Mutating a nanobody against a Devosia DUF6894 protein

The target is a DUF6894 domain-containing protein from Devosia.

Target sequence: MPTYYFNVRQVNGTTTNETYAAEFADDEAARQEAGVAIAEMGRDTASLVGAMEFEVVVTTMNGHEIARRWARFVADDYR

Starting nanobody, numbered sequentially rather than by an antibody scheme: QVQLQESGGGLVQAGGSLTLSCAVSGLTSDDYSIGWFRQAPGKEREFVAAIILSDDRTYYTDSVKGRFTISRDNAKNTVFLQMNSLKPEDTAVYYCAAADLSDPYDDPNDEESAYWGQGTQVTVSS

The predicted pose of the binder on its target:
Amino acid sequence: MPTYYFNVRQVNGTTTNETYAAEFADDEAARQEAGVAIAEMGRDTASLVGAMEFEVVVTTMNGHEIARRWARFVADDYR
Amino acid sequence: QVQLQESGGGLVQAGGSLTLSCAVSGLTSDDYSIGWFRQAPGKEREFVAAIILSDDRTYYTDSVKGRFTISRDNAKNTVFLQMNSLKPEDTAVYYCAAADLSDPYDDPNDEESAYWGQGTQVTVSS
Repeated sequence: MPTYYFNVRQVNGTTTNETYAAEFADDEAARQEAGVAIAEMGRDTASLVGAMEFEVVVTTMNGHEIARRWARFVADDYR
Repeated sequence: QVQLQESGGGLVQAGGSLTLSCAVSGLTSDDYSIGWFRQAPGKEREFVAAIILSDDRTYYTDSVKGRFTISRDNAKNTVFLQMNSLKPEDTAVYYCAAADLSDPYDDPNDEESAYWGQGTQVTVSS
């Protein structure tokens, strides 16, 4: 199965960047995983106050970008 | 004329360590990735790790993350794979490969567009 590179950026006051590689049957499967990943990151922040920004970029091993997903979550508590 | 030469393979006991080297010549820019792949008998070649020469970003397959480290020297002519906590399932021929990242129209999964070394055998005994 082909390998894809995942570049994950998260901003919550500070910026963190994570990388990993994973195998998928094809480009479509890797695109779907990027969507799942961004949704799960948003769900994991549901009880937090403030703003969270997430970006997932997927490339092939030859550097071709095949997907980019971006999300921003904002929770303001009452004063 | 990109050329790659692997070295450092050998026989090691489980739990042991090895460092593989990939000597790279003929690069025309830093728009390349240098990676390690491995092929065990009867299996397809699989990705292990890669480093992006322009910014030193690294990628690892799950099974080696935390145990293997890819790096390069200060002159940037040699890429290393430090392998720690070796397991029998790490036994394979390890290949170094270079991929040109500057061509946006390449077939994204075409390994034939990469430059390959001849391979070095790593054997991990139990």

Every structure and binding outcome here comes from computation, and none is measured.

Does mutating the binder's aspartate 100 and proline 108 to glutamine give the target a stronger partner? Yes, a stronger one is predicted. In the CDR3 loop, Asp100 only grazes target Asn62, whereas Gln100 makes a backbone hydrogen bond to it. Gln108 gives up the proline's contact with target Thr60 and His64. Elsewhere, binder Ser33 and Ser102 gain hydrogen bonds to the backbone of target Met61 and Asn62, respectively. A better fit to that target loop may explain the gain, though neither mutation is isolated. This candidate becomes the parent.

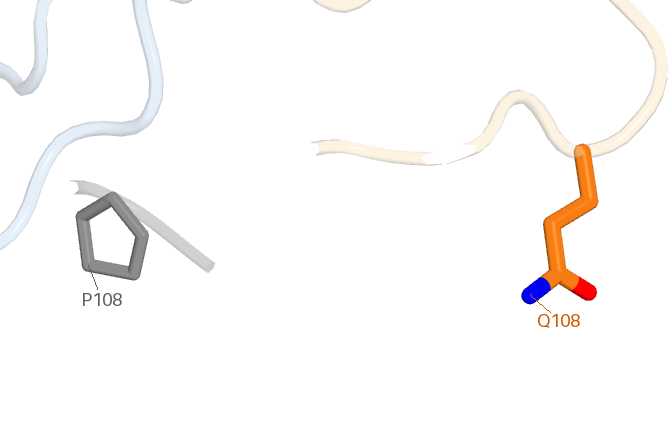
Proline 108 to glutamine, with the old binder laid onto the new pose, the old side chain gray and the new orange; target residues, blue in close-ups, are too distant to appear here. Throughout, dashed lines are the polar contacts of just the one model drawn; the text goes by what most predictions agree on, which may be fewer bonds.

Does leucine 101 to phenylalanine make the nanobody a weaker binder? No, it is modelled as stronger. Leu101 in CDR3 rests on target Asn62, while the larger ring also reaches Tyr5, Met61 and Gly63. That broader packing apparently outweighs the loss of hydrogen bonds from binder Ser33 and Arg57. Phe101 is carried forward.

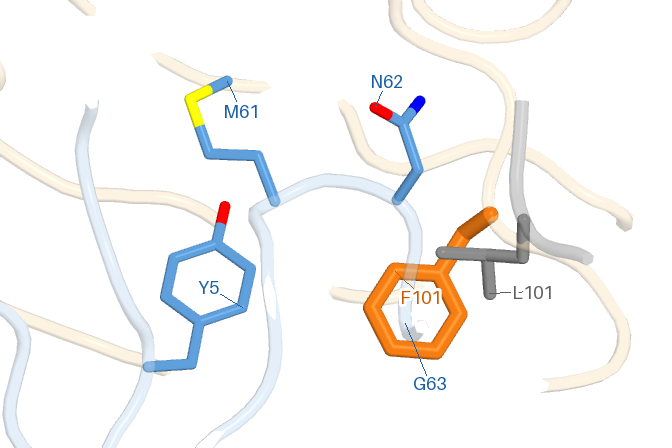
Leucine 101 to phenylalanine, with target Tyr5, Met61, Asn62 and Gly63.

Are alanine 99 to proline and glutamine 100 to aspartate likely to hurt the interaction? Yes, they are predicted to hurt it. Pro99 settles against target Met61, but position 100 loses its backbone hydrogen bond to target Asn62. The binder shifts, its Tyr32 moving onto target Tyr5, Asn62 and Gly63 as its Phe101 leaves Tyr5, Met61 and Gly63. Proline's constrained backbone may redirect CDR3. The parent stays.

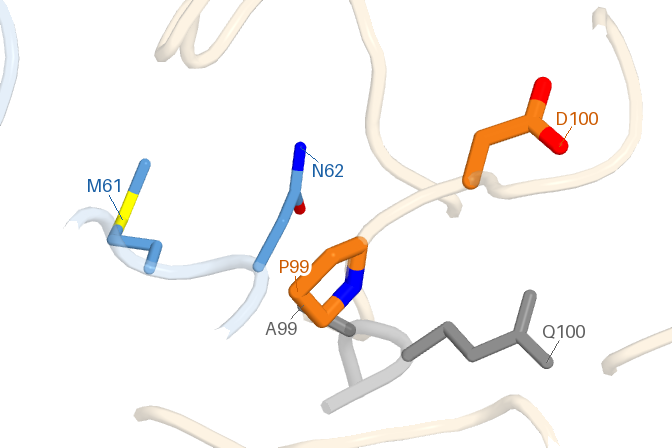
Alanine 99 to proline and glutamine 100 to aspartate, with target Met61 and Asn62.

Relative to the parent, does arginine 57 to tyrosine give a tighter or a looser binder? Far looser, by prediction. Arg57 in CDR2 only brushes target Asn7, yet with tyrosine the binder cannot be placed reliably. So light a contact does not explain the loss, though a rigid ring may fit poorly where a flexible chain can bend away.

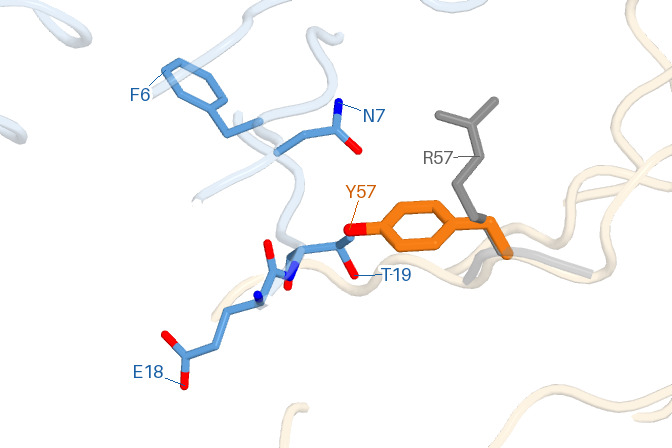
Arginine 57 to tyrosine, laid onto the parent's pose, with target Phe6, Asn7, Glu18 and Thr19.

Do arginine 57 to glutamine and phenylalanine 101 to serine give the target a stronger partner? No, a much weaker one is expected, with no dependable arrangement of the complex. Serine is too small to replace the ring against target Tyr5 and Met61 through Gly63, and glutamine removes a positive charge near target Asn7. Either could contribute.

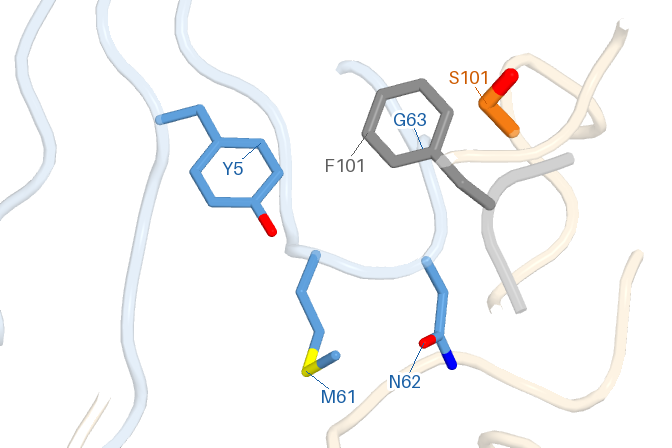
Phenylalanine 101 to serine, with target Tyr5, Met61, Asn62 and Gly63.

Do tyrosine 59 to serine and phenylalanine 101 to tyrosine weaken the binder? Yes, computed binding is far weaker, and the docking is uncertain. Tyr59 in CDR2 lies across target Tyr5, Asn7, Thr19 and Tyr20 and hydrogen bonds to Asn7. Serine probably leaves that strand surface uncovered, although the added hydroxyl at binder position 101 may also carry a cost.

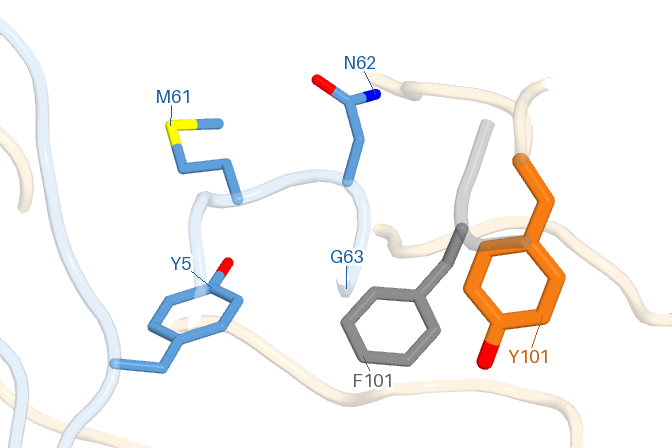
Phenylalanine 101 to tyrosine, laid onto the parent's pose, with target Tyr5, Met61, Asn62 and Gly63.

Is serine 33 to isoleucine likely to hurt the interaction? Yes, severely, according to the prediction. Ser33 in CDR1 lightly touches target Tyr5 and Met61, and with isoleucine no convincing complex emerges. Those neighbors might seem to welcome a hydrophobic group, but there may be too little room for a branched one.

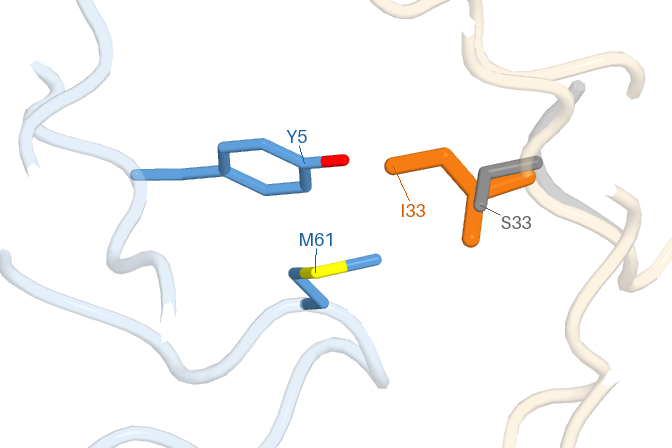
Serine 33 to isoleucine, laid onto the parent's pose, with target Tyr5 and Met61.

Is the candidate with alanine 50 to glycine and phenylalanine 101 to arginine tighter or looser than the parent? It is predicted to be far looser, with no settled position on the target. Glycine removes a methyl group at the edge of target Tyr5, while arginine brings a charge where the ring meets target Tyr5 and Met61. Both could spoil nonpolar packing, and their effects cannot be separated.

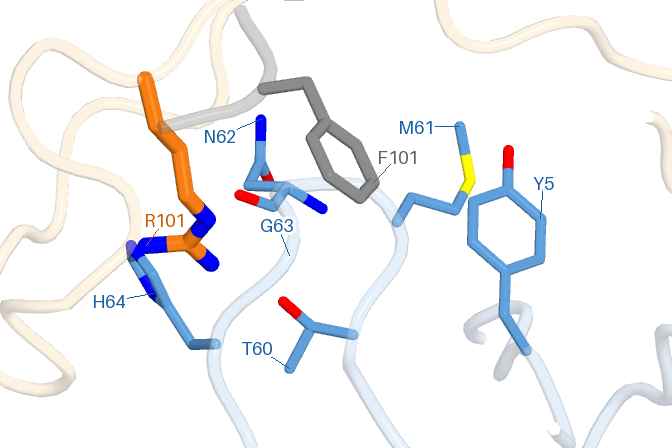
Phenylalanine 101 to arginine, laid onto the parent's pose, with target Tyr5 and Thr60 through His64.

Does tyrosine 59 to valine give the target a stronger partner? No, the modelled partner is much weaker and has no reliable placement. Valine is hydrophobic, but it is short and probably cannot span target Tyr5, Asn7, Thr19 and Tyr20 as the flat ring does.

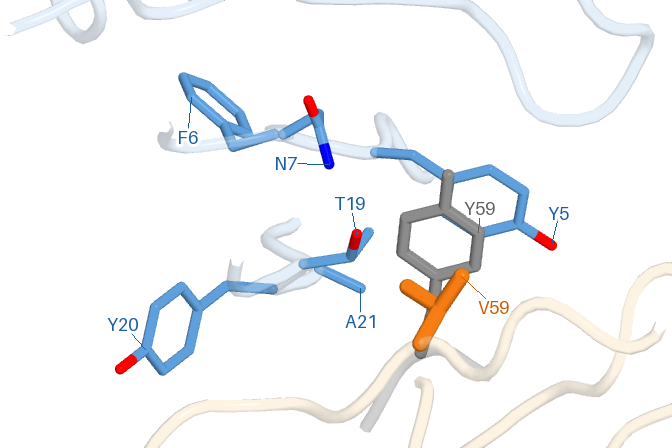
Tyrosine 59 to valine, with target Tyr5 through Asn7 and Thr19 through Ala21.

Does tyrosine 59 to histidine make a weaker binder? Yes, a far weaker one is predicted, again without a trustworthy complex. Histidine keeps a flat ring, but a smaller and more polar one, which suggests that flatness alone does not satisfy the surface around target Tyr5 and Tyr20.

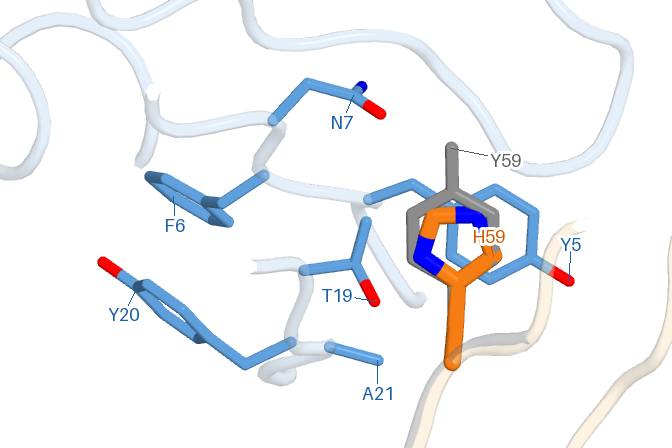
Tyrosine 59 to histidine, laid onto the parent's pose, with target Tyr5 through Asn7 and Thr19 through Ala21.

Are tyrosine 59 to phenylalanine, glutamine 100 to aspartate and alanine 114 to isoleucine likely to hurt the interaction? No, they are expected to help. Phe59 keeps the tyrosine's packing and loses its hydrogen bond to target Asn7, which now bonds to binder Arg57. Asp100 retains the backbone bond to target Asn62. Ile114 in CDR3 reaches target Met61, adding a nonpolar contact where alanine has no steady partner. The credit cannot be divided, but the hydroxyl at binder position 59 appears dispensable. All three mutations pass into the new parent.

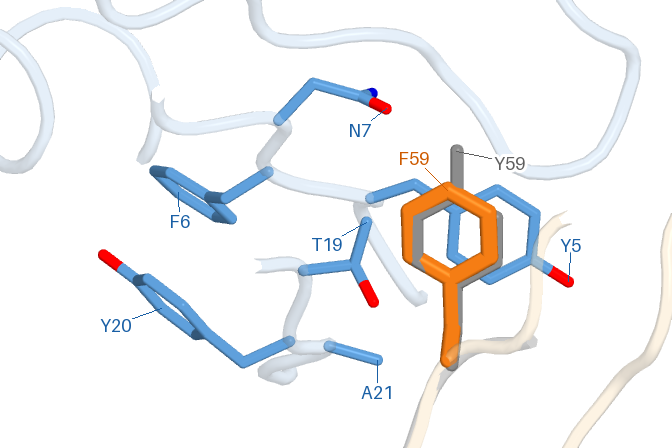
Tyrosine 59 to phenylalanine, with target Tyr5 through Asn7 and Thr19 through Ala21.

Relative to this parent, does phenylalanine 101 to leucine give a tighter or a looser binder? Much looser, as computed. Leucine keeps contact with target Asn62 but loses Tyr5, Met61 and Gly63. Binder Ala99 gains contact with target Met61, evidently without making up the difference. This mirrors the earlier exchange in the opposite direction, and the parent stays.

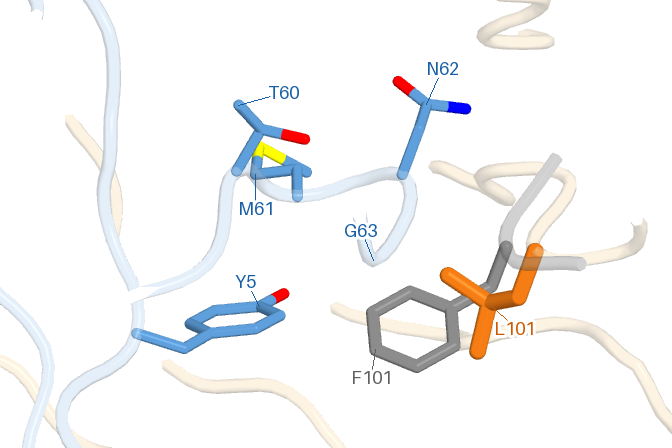
Phenylalanine 101 to leucine, with target Tyr5 and Thr60 through Gly63.

Do phenylalanine 59 to tyrosine, phenylalanine 101 to leucine and glutamate 112 to glycine give the target a stronger partner? No, a far weaker one is predicted, and its placement is unresolved. Leu101 is already costly alone, and glycine removes a CDR3 side chain at a position that leans on target Asn62. Tyr59 sits well in earlier parents, so it seems the least likely cause.

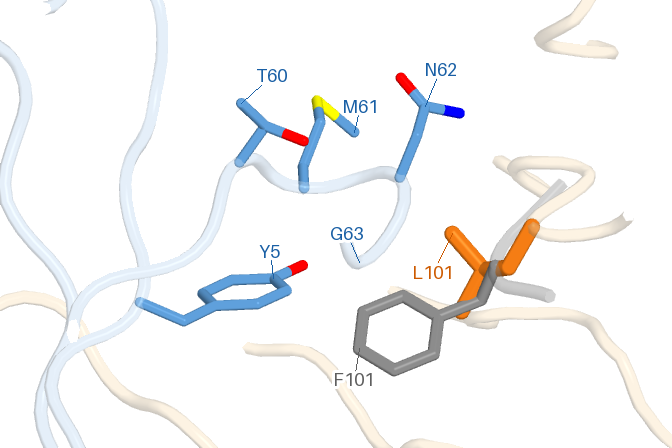
Phenylalanine 101 to leucine, laid onto the parent's pose, with target Tyr5 and Thr60 through Gly63.

Does phenylalanine 101 to serine, on its own, weaken the binder? Yes, predicted binding falls sharply, and no credible docking remains. This time the loss belongs to serine alone. A small polar side chain presumably cannot fill the space the ring occupies between target Tyr5 and the Met61 loop.

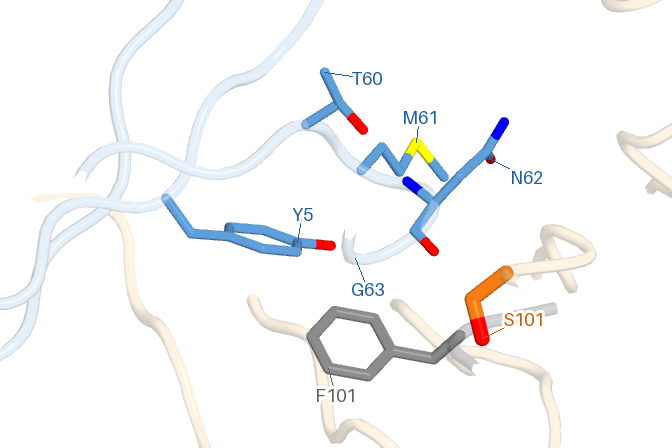
Phenylalanine 101 to serine, with target Tyr5 and Thr60 through Gly63.

Are aspartate 100 to phenylalanine, aspartate 103 to asparagine and tyrosine 105 to phenylalanine likely to hurt the interaction? No, the modelled interaction stays about the same. Phe100 keeps the bond to target Asn62, plausibly because a backbone bond depends little on the side chain. Asn103 loses only a glancing contact with target His64, and position 105 has no steady target contact either way. Binder Ser102 gains a hydrogen bond to the backbone of target Asn62 without clear benefit. The parent is retained.

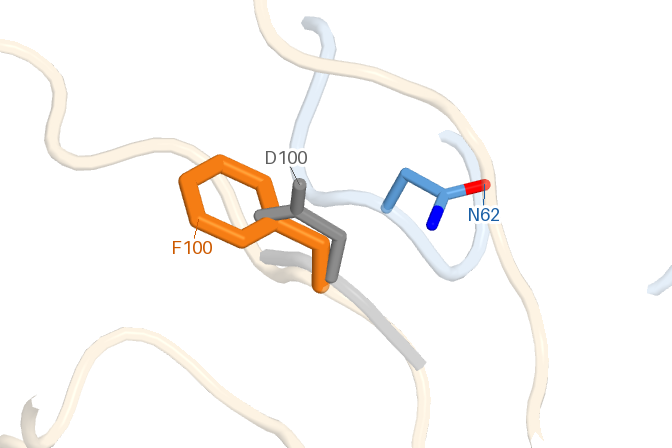
Aspartate 100 to phenylalanine, with target Asn62.

Does phenylalanine 101 to methionine give a tighter or a looser binder than the parent? Tighter, by prediction. Met101 rests only on target Asn62, giving up the ring's other contacts, while binder Ser33 now packs against and hydrogen bonds to target Tyr5, and binder Ala99 meets target Met61. Leucine shows the same Asn62 and Ala99 contacts yet fares badly, so these do not explain the gain. Perhaps the flexible, unbranched methionine lets Ser33 close in on the target. This candidate becomes the parent.

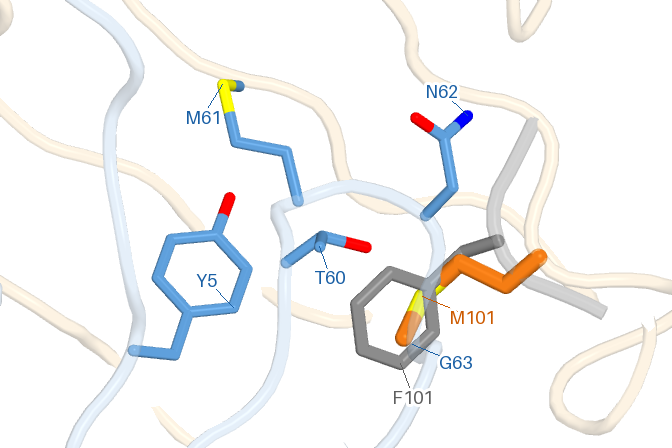
Phenylalanine 101 to methionine, with target Tyr5 and Thr60 through Gly63.

Do phenylalanine 59 to tyrosine, alanine 99 to aspartate and proline 104 to serine give the target a stronger partner? No, the computed partner is much weaker, with no well-defined complex. Aspartate would put a charge against nonpolar target Met61, serine may loosen the backbone that bonds to target His64, and tyrosine returns a hydroxyl near target Asn7. The charge is a plausible cause, but it is not tested alone.

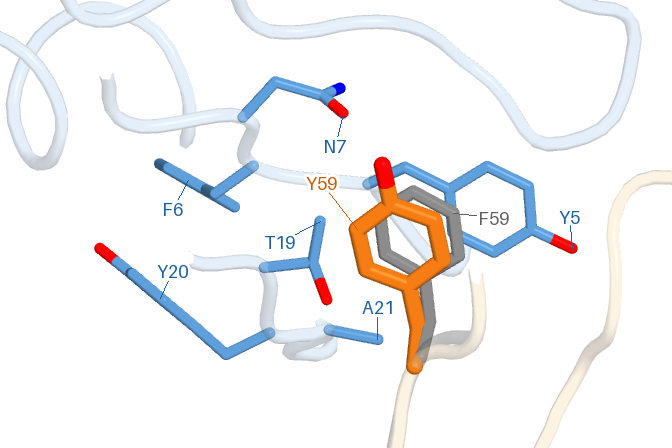
Phenylalanine 59 to tyrosine, laid onto the parent's pose, with target Tyr5 through Asn7 and Thr19 through Ala21.

Does phenylalanine 59 to leucine make a weaker binder? Yes, it is predicted to be far weaker and cannot be docked with confidence. Leucine preserves hydrophobicity but lacks the broad face that covers target Tyr5, Asn7, Thr19 and Tyr20. Together with valine and histidine, it points to a need for a six-membered aromatic ring.

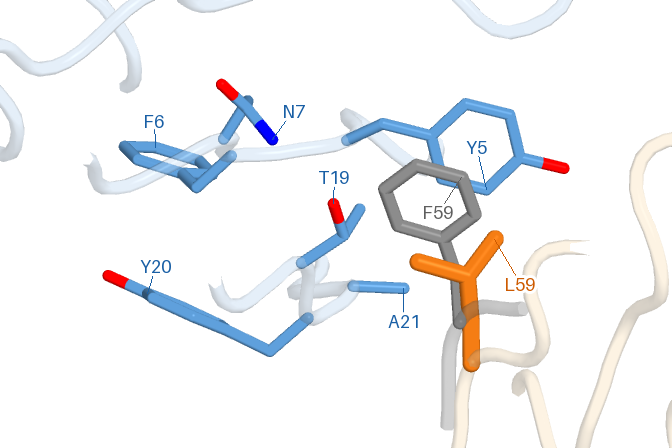
Phenylalanine 59 to leucine, with target Tyr5 through Asn7 and Thr19 through Ala21.

Are arginine 57 to lysine and proline 104 to glycine likely to hurt the interaction? Yes, they are expected to hurt it. Lys57 still hydrogen bonds to target Asn7, Gly104 keeps the backbone bond to target His64, and binder Asp110 gains a bond to that histidine. The contacts therefore do not explain the decline, though glycine may make CDR3 more costly to hold in shape. The parent stays.

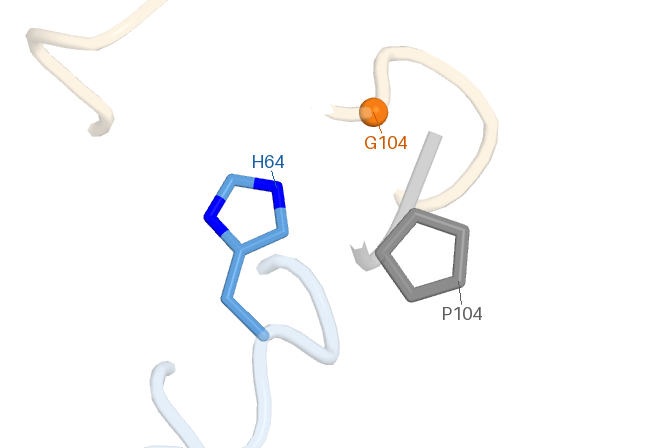
Proline 104 to glycine, with the old binder laid onto the new pose beside target His64.

The best design overall is the candidate that introduces Met101, and it is predicted to bind far better than the starting nanobody. Its net mutations are tyrosine 59 to phenylalanine, leucine 101 to methionine, proline 108 to glutamine and alanine 114 to isoleucine.

Final sequence: QVQLQESGGGLVQAGGSLTLSCAVSGLTSDDYSIGWFRQAPGKEREFVAAIILSDDRTFYTDSVKGRFTISRDNAKNTVFLQMNSLKPEDTAVYYCAAADMSDPYDDQNDEESIYWGQGTQVTVSS

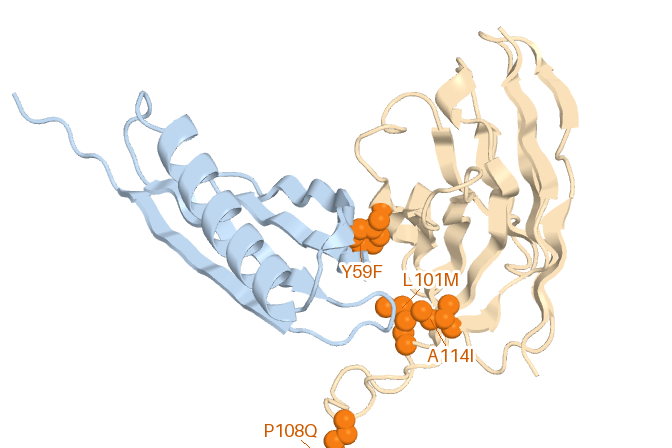
The whole final complex, with the target pale blue, the binder pale orange and the side chains that differ from the start as orange spheres.

The predictions favor a binder that covers the target's strands around Tyr5, Asn7 and Thr19 to Ala21 while holding its loop from Met61 to His64. On the strands, they favor phenylalanine or tyrosine at binder position 59, supported by the packing of binder Phe47 and backbone hydrogen bonds from binder Thr58 and Tyr60. Arginine is the best-supported choice at binder position 57, beside target Asn7, and a small serine suits position 33, beside target Tyr5.

At the target's loop, the predictions favor methionine at binder position 101, with phenylalanine next, and nonpolar neighbors for target Met61, such as binder Phe37 and Ala99. Binder position 100 makes a backbone bond and accepts quite different side chains. The clearest things to avoid in the binder are valine, leucine or histidine at 59, leucine or serine at 101, isoleucine at 33 and tyrosine at 57. Proline or aspartate at 99 and replacement of Pro104 also look unfavorable, though that evidence comes only from combined mutations.